# Side-chain swaps in a nanobody against an AsnC family transcriptional regulator

The target was an AsnC family transcriptional regulator from Aliiruegeria: MNNCVFVQIRCAPGTTYEVADAIALREIHSELFSTSGEYDLLLKLYVPEGADVGHYINENVACIPNVQRTLTTMTFRAF

The starting nanobody, numbered sequentially along its chain, was: QVQLVESGGGLVQAGDSLTLSCAASGRTSGLYVMGWFRQHPGKEREFVASIFWRTGNTYYADSVKGRFTISRDDVKNMVYLQMNSLKPEDTAVYYCAADERVRGVLRPENYDYWGQGTQVTVSS

Computed backbone of the complex, before any changes:
């Protein structure tokens, strides 16, 4: 299993940029995109080796004010 | 592509104020964050202040909080750093930086675009 993880984030209405700023201030060295559809942001991050993925996401992403829902996609192999 | 040009540096006395300006040109519609870094002789560039382009939110290094103010004019694509109560320890080359991606804001490697730098010297 790869340590690269994608997180889709649904934000409270009108708060997407505030959530994005909070992510930037947390020094998560990954990519972040605004998206259409049911979710507002797509976050690419690398979970530290040995960390529990679910716990890591809860402590670093889901805790951010105005985050309403997250959907985490684990990756297996980069091509 | 974004090009950044700083201005406003110079020699001042301790306690004085100085305003730095950063003019952004080129494809600026995609900018997410702009900020100021400074580099003391023989040291790495250190974070000073940032402004998020869409929200207007600002963030400051502890060493300048309360003395420096970052602001922007999005019509002119300008970012300013108002520096009050200057101290000799503020002496450095000041760099304007910008980035189009949401990455961390505190480290120089998170910024793709840089100005040439402007010298600020504060004498006692």
């Amino acid at each position: 299993m790869n340590n690269c993880v994608f997180v889709q984030i649904r934000c409270a209405p009108g708060t997407t940029y505030e959530v994005a700023d909070a992510i930037a201030l947390r020094e998560i060295h990954s990519e972040l995109f605004s998206t259409s559809g049911e979710y507002d942001l797509l976050l690419k991050l690398y979970v530290p080796e040995g960390a529990d993925v679910g716990h890591y996401i809860n402590e670093n992403v889901a805790c951010i004010p105005n985050v309403q829902r997250t959907l985490t996609t684990m990756t297996f192999r980069a091509f | 592509q974004v090009q950044l040009v700083e201005s406003g540096g110079g020699l001042v006395q301790a306690g004085d104020s100085l305003t730095l300006s950063c003019a952004a040109s080129g494809r600026t519609s995609g900018l997410y964050v702009m900020g100021w870094f400074r580099q003391h002789p023989g040291k790495e560039r250190e974070f000073v202040a940032s402004i998020f382009w869409r929200t207007g939110n600002t963030y400051y290094a502890d060493s300048v909080k309360g003395r420096f103010t970052i602001s922007r004019d999005d019509v002119k694509n300008m970012v300013y750093l108002q520096m009050n109560s200057l101290k000799p320890e503020d002496t450095a080359v000041y760099y304007c930086a910008a980035d189009e991606r949401v990455r961390g804001v505190l480290r120089p490697e998170n910024y793709d675009y840089w100005g040439q730098g402007t010298q600020v010297t504060v004498s006692s």

All structures and changes in binding described here were computed rather than measured.

## Y32M/V102R

Y32M/V102R was predicted to bind worse than the starting design. In CDR1, Y32 had hydrogen-bonded to target D21, while V102 in CDR3 had packed against target A20 and L32. The variant could not be placed reliably, but a long, charged arginine seemed a poor match for that nonpolar patch.

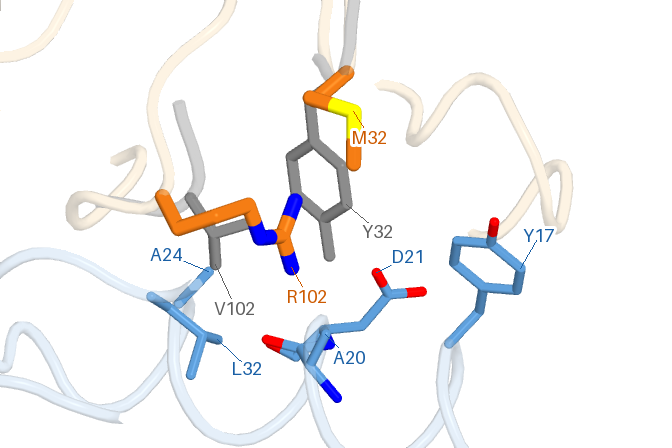
Y32M/V102R overlaid on the earlier pose near target A20, D21 and L32, with old side chains gray, new ones orange and target residues blue. Throughout, dashed lines are the polar contacts of just the one model drawn; the text follows the consensus of the predictions, so the two can differ.

## F52K/N57Y

The CDR2 pair F52K/N57Y was predicted to destabilize the complex. F52 had rested on D21, A24 and L25 of the target helix, and N57 had hydrogen-bonded to D21. No dependable pose emerged, although losing either the aromatic surface or the compact amide could have been costly.

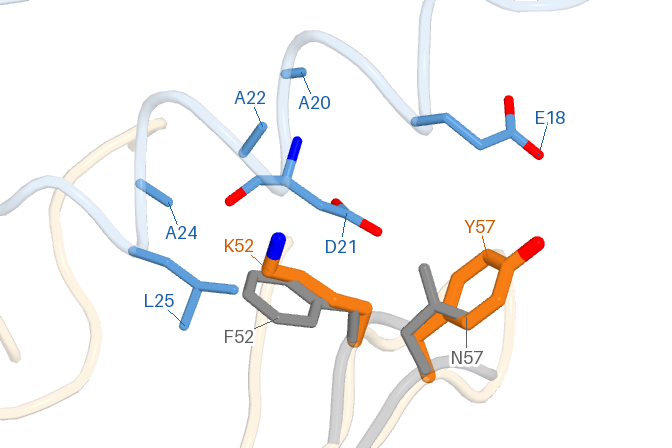
F52K/N57Y overlaid on the earlier pose near target D21, A24 and L25.

## R54V/L106E

R54V/L106E was predicted to bind better and became the working design. In CDR2, valine packed on target Y17 as arginine had. In CDR3, E106 kept leucine's packing and backbone hydrogen bond with target E27, but brought two negative charges together. These contacts did not explain the gain.

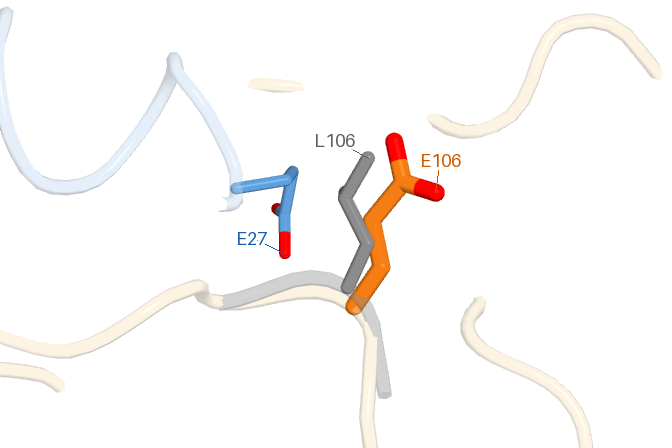
L106E beside target E27.

## G104F/E106Q

With G104F/E106Q in CDR3, the design was predicted to bind far better, and both swaps were carried forward. Glycine had only grazed target A24 and E27, whereas phenylalanine covered L25, R26 and E27, where the helix gives way to a loop. Q106 made no lasting target contact but removed the like-charge pairing.

Nearby, binder V105 gained packing and a backbone-to-backbone hydrogen bond with target A24, and binder R107 formed a salt bridge with E27. Added surface and relieved repulsion may both have helped.

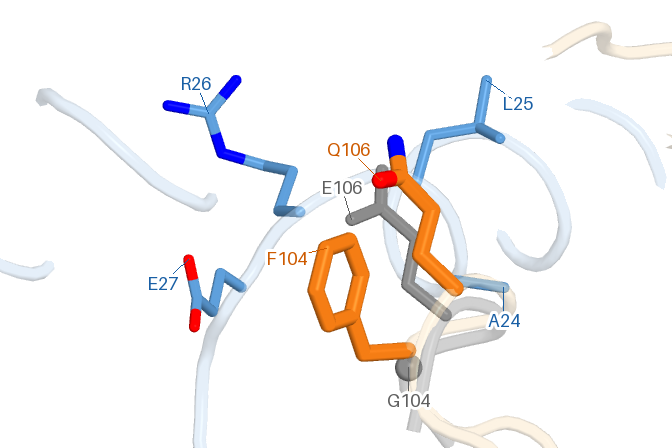
G104F/E106Q with target A24, L25, R26 and E27.

## Y59F/V102T

Y59F/V102T was predicted to bind far worse than the working design. Y59 in CDR2 had lain against target L25, and V102 against A20, A24 and L32. The variant's pose was uncertain. Threonine resembles valine in shape, but its hydroxyl may have been unwelcome among those nonpolar residues.

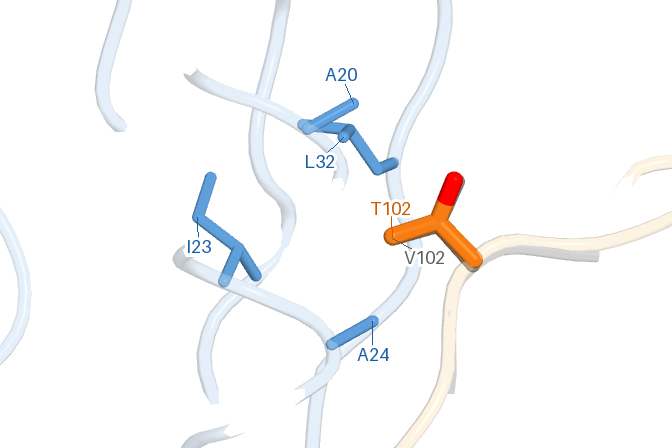
V102T overlaid on the earlier pose near target A20, A24 and L32.

## V102M/R103M

The neighboring CDR3 swaps V102M/R103M were predicted to destabilize the complex greatly. M102 still reached target L32 but lost A20 and A24. Position 103 stayed peripheral, brushing A24 before and both A24 and S30 afterwards. The lost packing suggested that shape mattered at 102 as well as hydrophobicity.

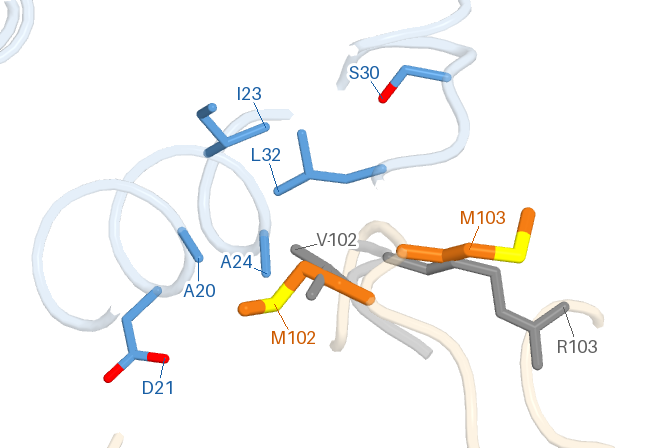
V102M/R103M with target A20, A24, S30 and L32.

## Y32L/F104W

For Y32L/F104W, the prediction was worse binding. Y32 had packed on target A20 and A24 and hydrogen-bonded to A20 and D21, while leucine merely skimmed Y17. Tryptophan covered the same target residues as F104, but the binder's R107 lost its salt bridge to E27. Either swap could have been responsible.

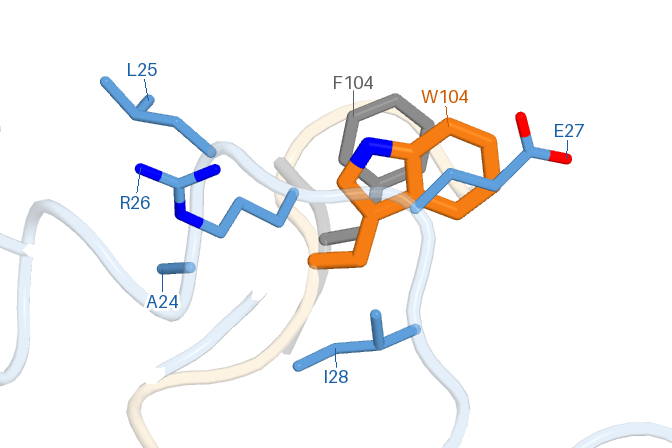
F104W against target L25, R26 and E27.

## V54F

V54F left predicted binding about the same, and valine was retained. Both side chains packed on target Y17, so the larger ring apparently added little at this CDR2 position.

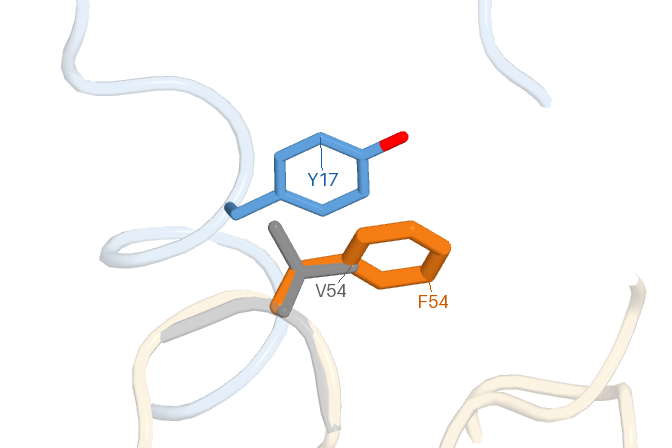
V54F beside target Y17.

## Y59W/F104V

The variant Y59W/F104V was predicted to bind far worse. W59 preserved the contact with target L25, but V104 held only E27, giving up L25 and R26. Binder Q106 gained a hydrogen bond to the L25 backbone. The reduced coverage at 104 was a plausible cause, though not an isolated one.

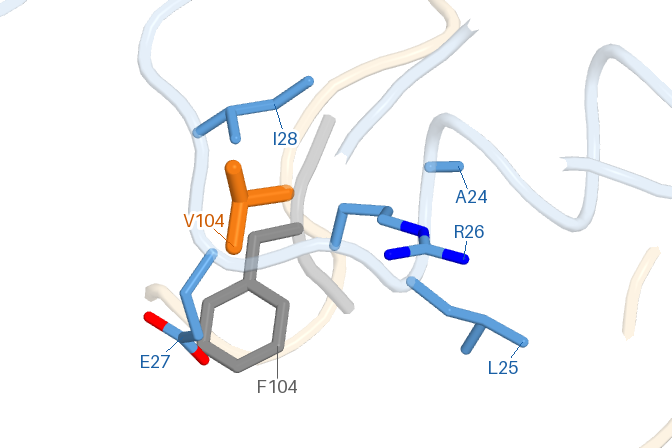
F104V near target L25, R26 and E27.

## F104I

On its own, F104I was predicted to destabilize the complex severely. Isoleucine packed on target E27 and I28 but left L25 and R26, and the hydrogen bond from binder Q106 to the L25 backbone appeared again without making up the loss. This single swap implied that a branched aliphatic side chain could not replace a broad ring across the end of the helix.

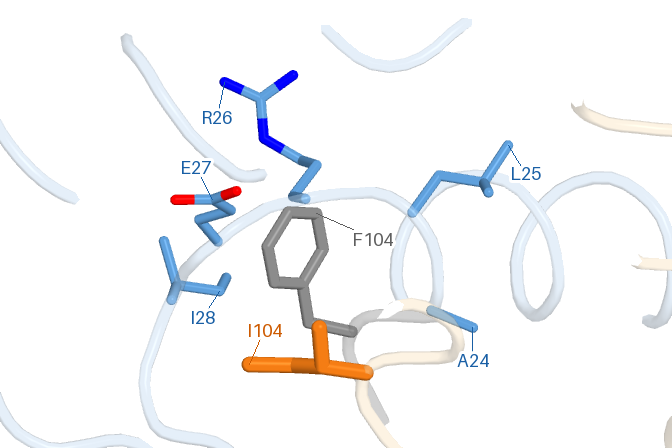
F104I near target L25, R26, E27 and I28.

## T55V

T55V, in CDR2, was predicted to bind worse. Threonine had packed on target Y17 and D21 and hydrogen-bonded to D21. Valine, similar in size but lacking the hydroxyl, packed on Y17 and E18 and lost that bond. The salt bridge between binder R107 and target E27 also disappeared. The hydroxyl probably helped anchor the loop to the acidic side chain.

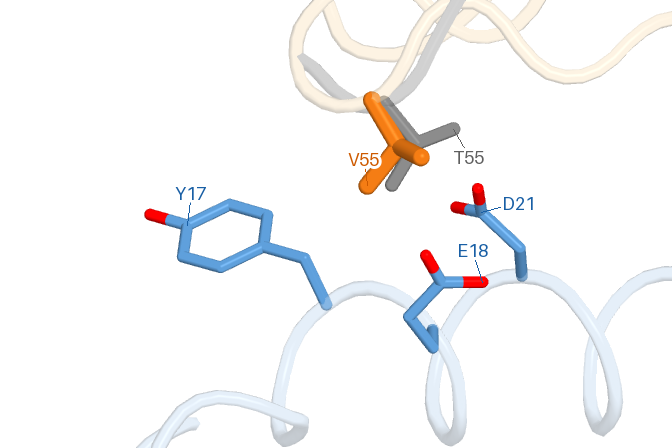
T55V with target Y17, E18 and D21.

## V102F/R103P

Predicted binding was far worse for V102F/R103P, which yielded no trustworthy pose. V102 had fitted against target A20, A24 and L32, while R103 had scarcely reached A24. Phenylalanine may have been too bulky, or proline may have distorted the CDR3 backbone.

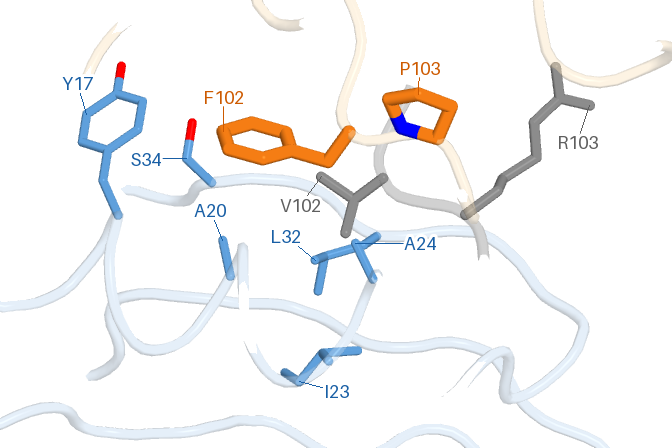
V102F/R103P near target A20, A24 and L32.

## T55S/N57Q

The conservative pair T55S/N57Q was predicted to destabilize the complex substantially. Both new residues still hydrogen-bonded to target D21. However, serine lacked threonine's packing on Y17 and D21, and the longer glutamine lost asparagine's second hydrogen bond, to E18. Keeping the same polar groups was apparently insufficient without the same shape and reach.

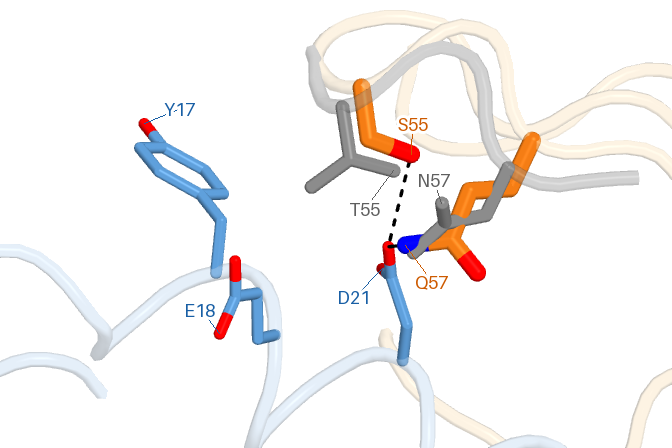
T55S/N57Q with target Y17, E18 and D21.

## F52I/V102Q

F52I/V102Q was predicted to bind far worse, and its placement was unresolved. One swap removed the ring lying on target D21, A24 and L25, and the other introduced a polar amide where valine had met A20, A24 and L32. Both could have weakened the packing around A24.

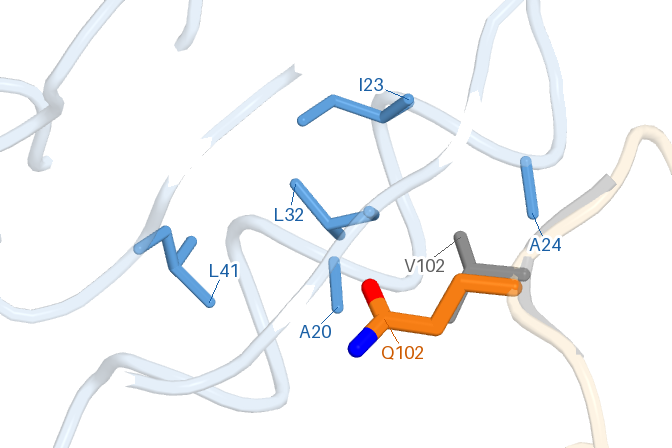
V102Q overlaid on the earlier pose near target A20, A24 and L32.

## Y32N/R107F

Y32N/R107F was predicted to destabilize the complex markedly. It removed both the CDR1 ring on target A20 and A24 and the CDR3 charge paired with target E27. Without a reliable pose for the variant, neither loss could be singled out.

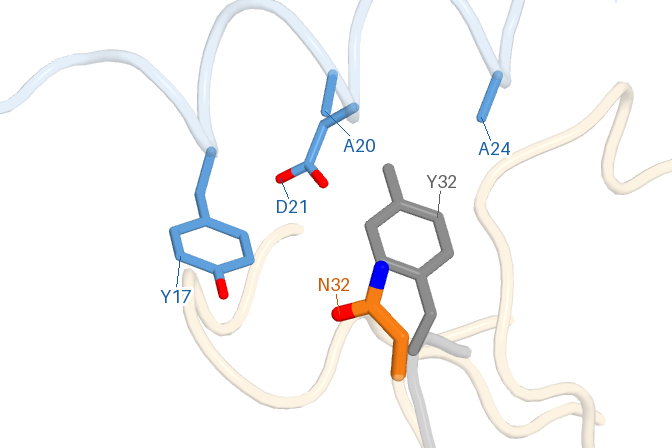
Y32N overlaid on the earlier pose near target A20, D21 and A24.

## Y32F

Y32F was predicted to bind better and was adopted. Phenylalanine kept the packing on target A20 and A24 while giving up tyrosine's hydrogen bonds to the A20 and D21 backbone and the D21 side chain. The ring therefore seemed to be the useful part. The hydroxyl's bonds may not have repaid the cost of removing it from water.

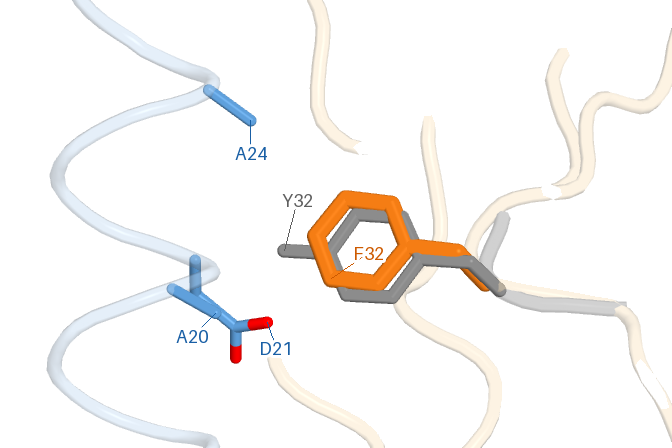
Y32F with target A20, D21 and A24.

## The resulting design

The best design differed from the start by Y32F/R54V/G104F/L106Q. It had a confidently modelled interface and was predicted to bind far better than the starting nanobody.

Its sequence was: QVQLVESGGGLVQAGDSLTLSCAASGRTSGLFVMGWFRQHPGKEREFVASIFWVTGNTYYADSVKGRFTISRDDVKNMVYLQMNSLKPEDTAVYYCAADERVRFVQRPENYDYWGQGTQVTVSS

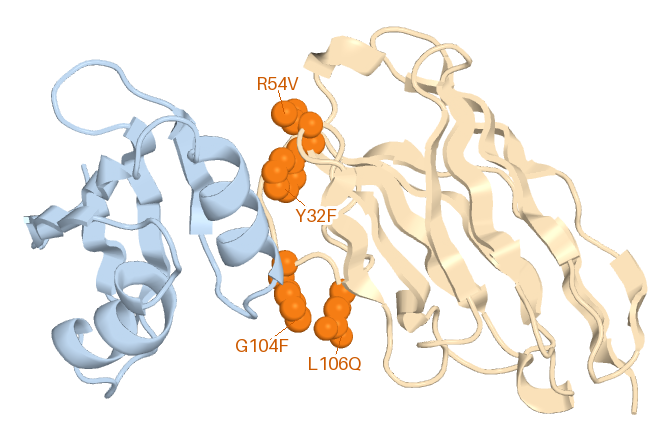
The whole final complex, with the target pale blue, the binder pale orange and side chains that differ from the start as orange spheres.

## What the target asks of a binder

The predictions favored nonpolar coverage of the target helix from Y17 to L25, with polar partners for its acidic residues. Binder position 104 needed a broad ring across target L25, R26 and E27, and position 32 did best with phenylalanine on A20 and A24. Binder F52 and Y59 added aromatic packing on L25, and V102 fitted against A20, I23, A24 and L32. Every variant altering these three fared worse, although each carried a second swap. Position 54 accepted valine or phenylalanine against target Y17.

The favored polar contacts were binder T55 with target D21, N57 with E18 and D21, the V105 backbone with A24, and R107 with E27. The predictions argued against branched aliphatic residues at 104 and against removing the hydroxyl at 55. Less directly, they discouraged polar or larger side chains at 102, nonaromatic residues at 32 and 52, and a negative charge at 106 once a neutral glutamine was available.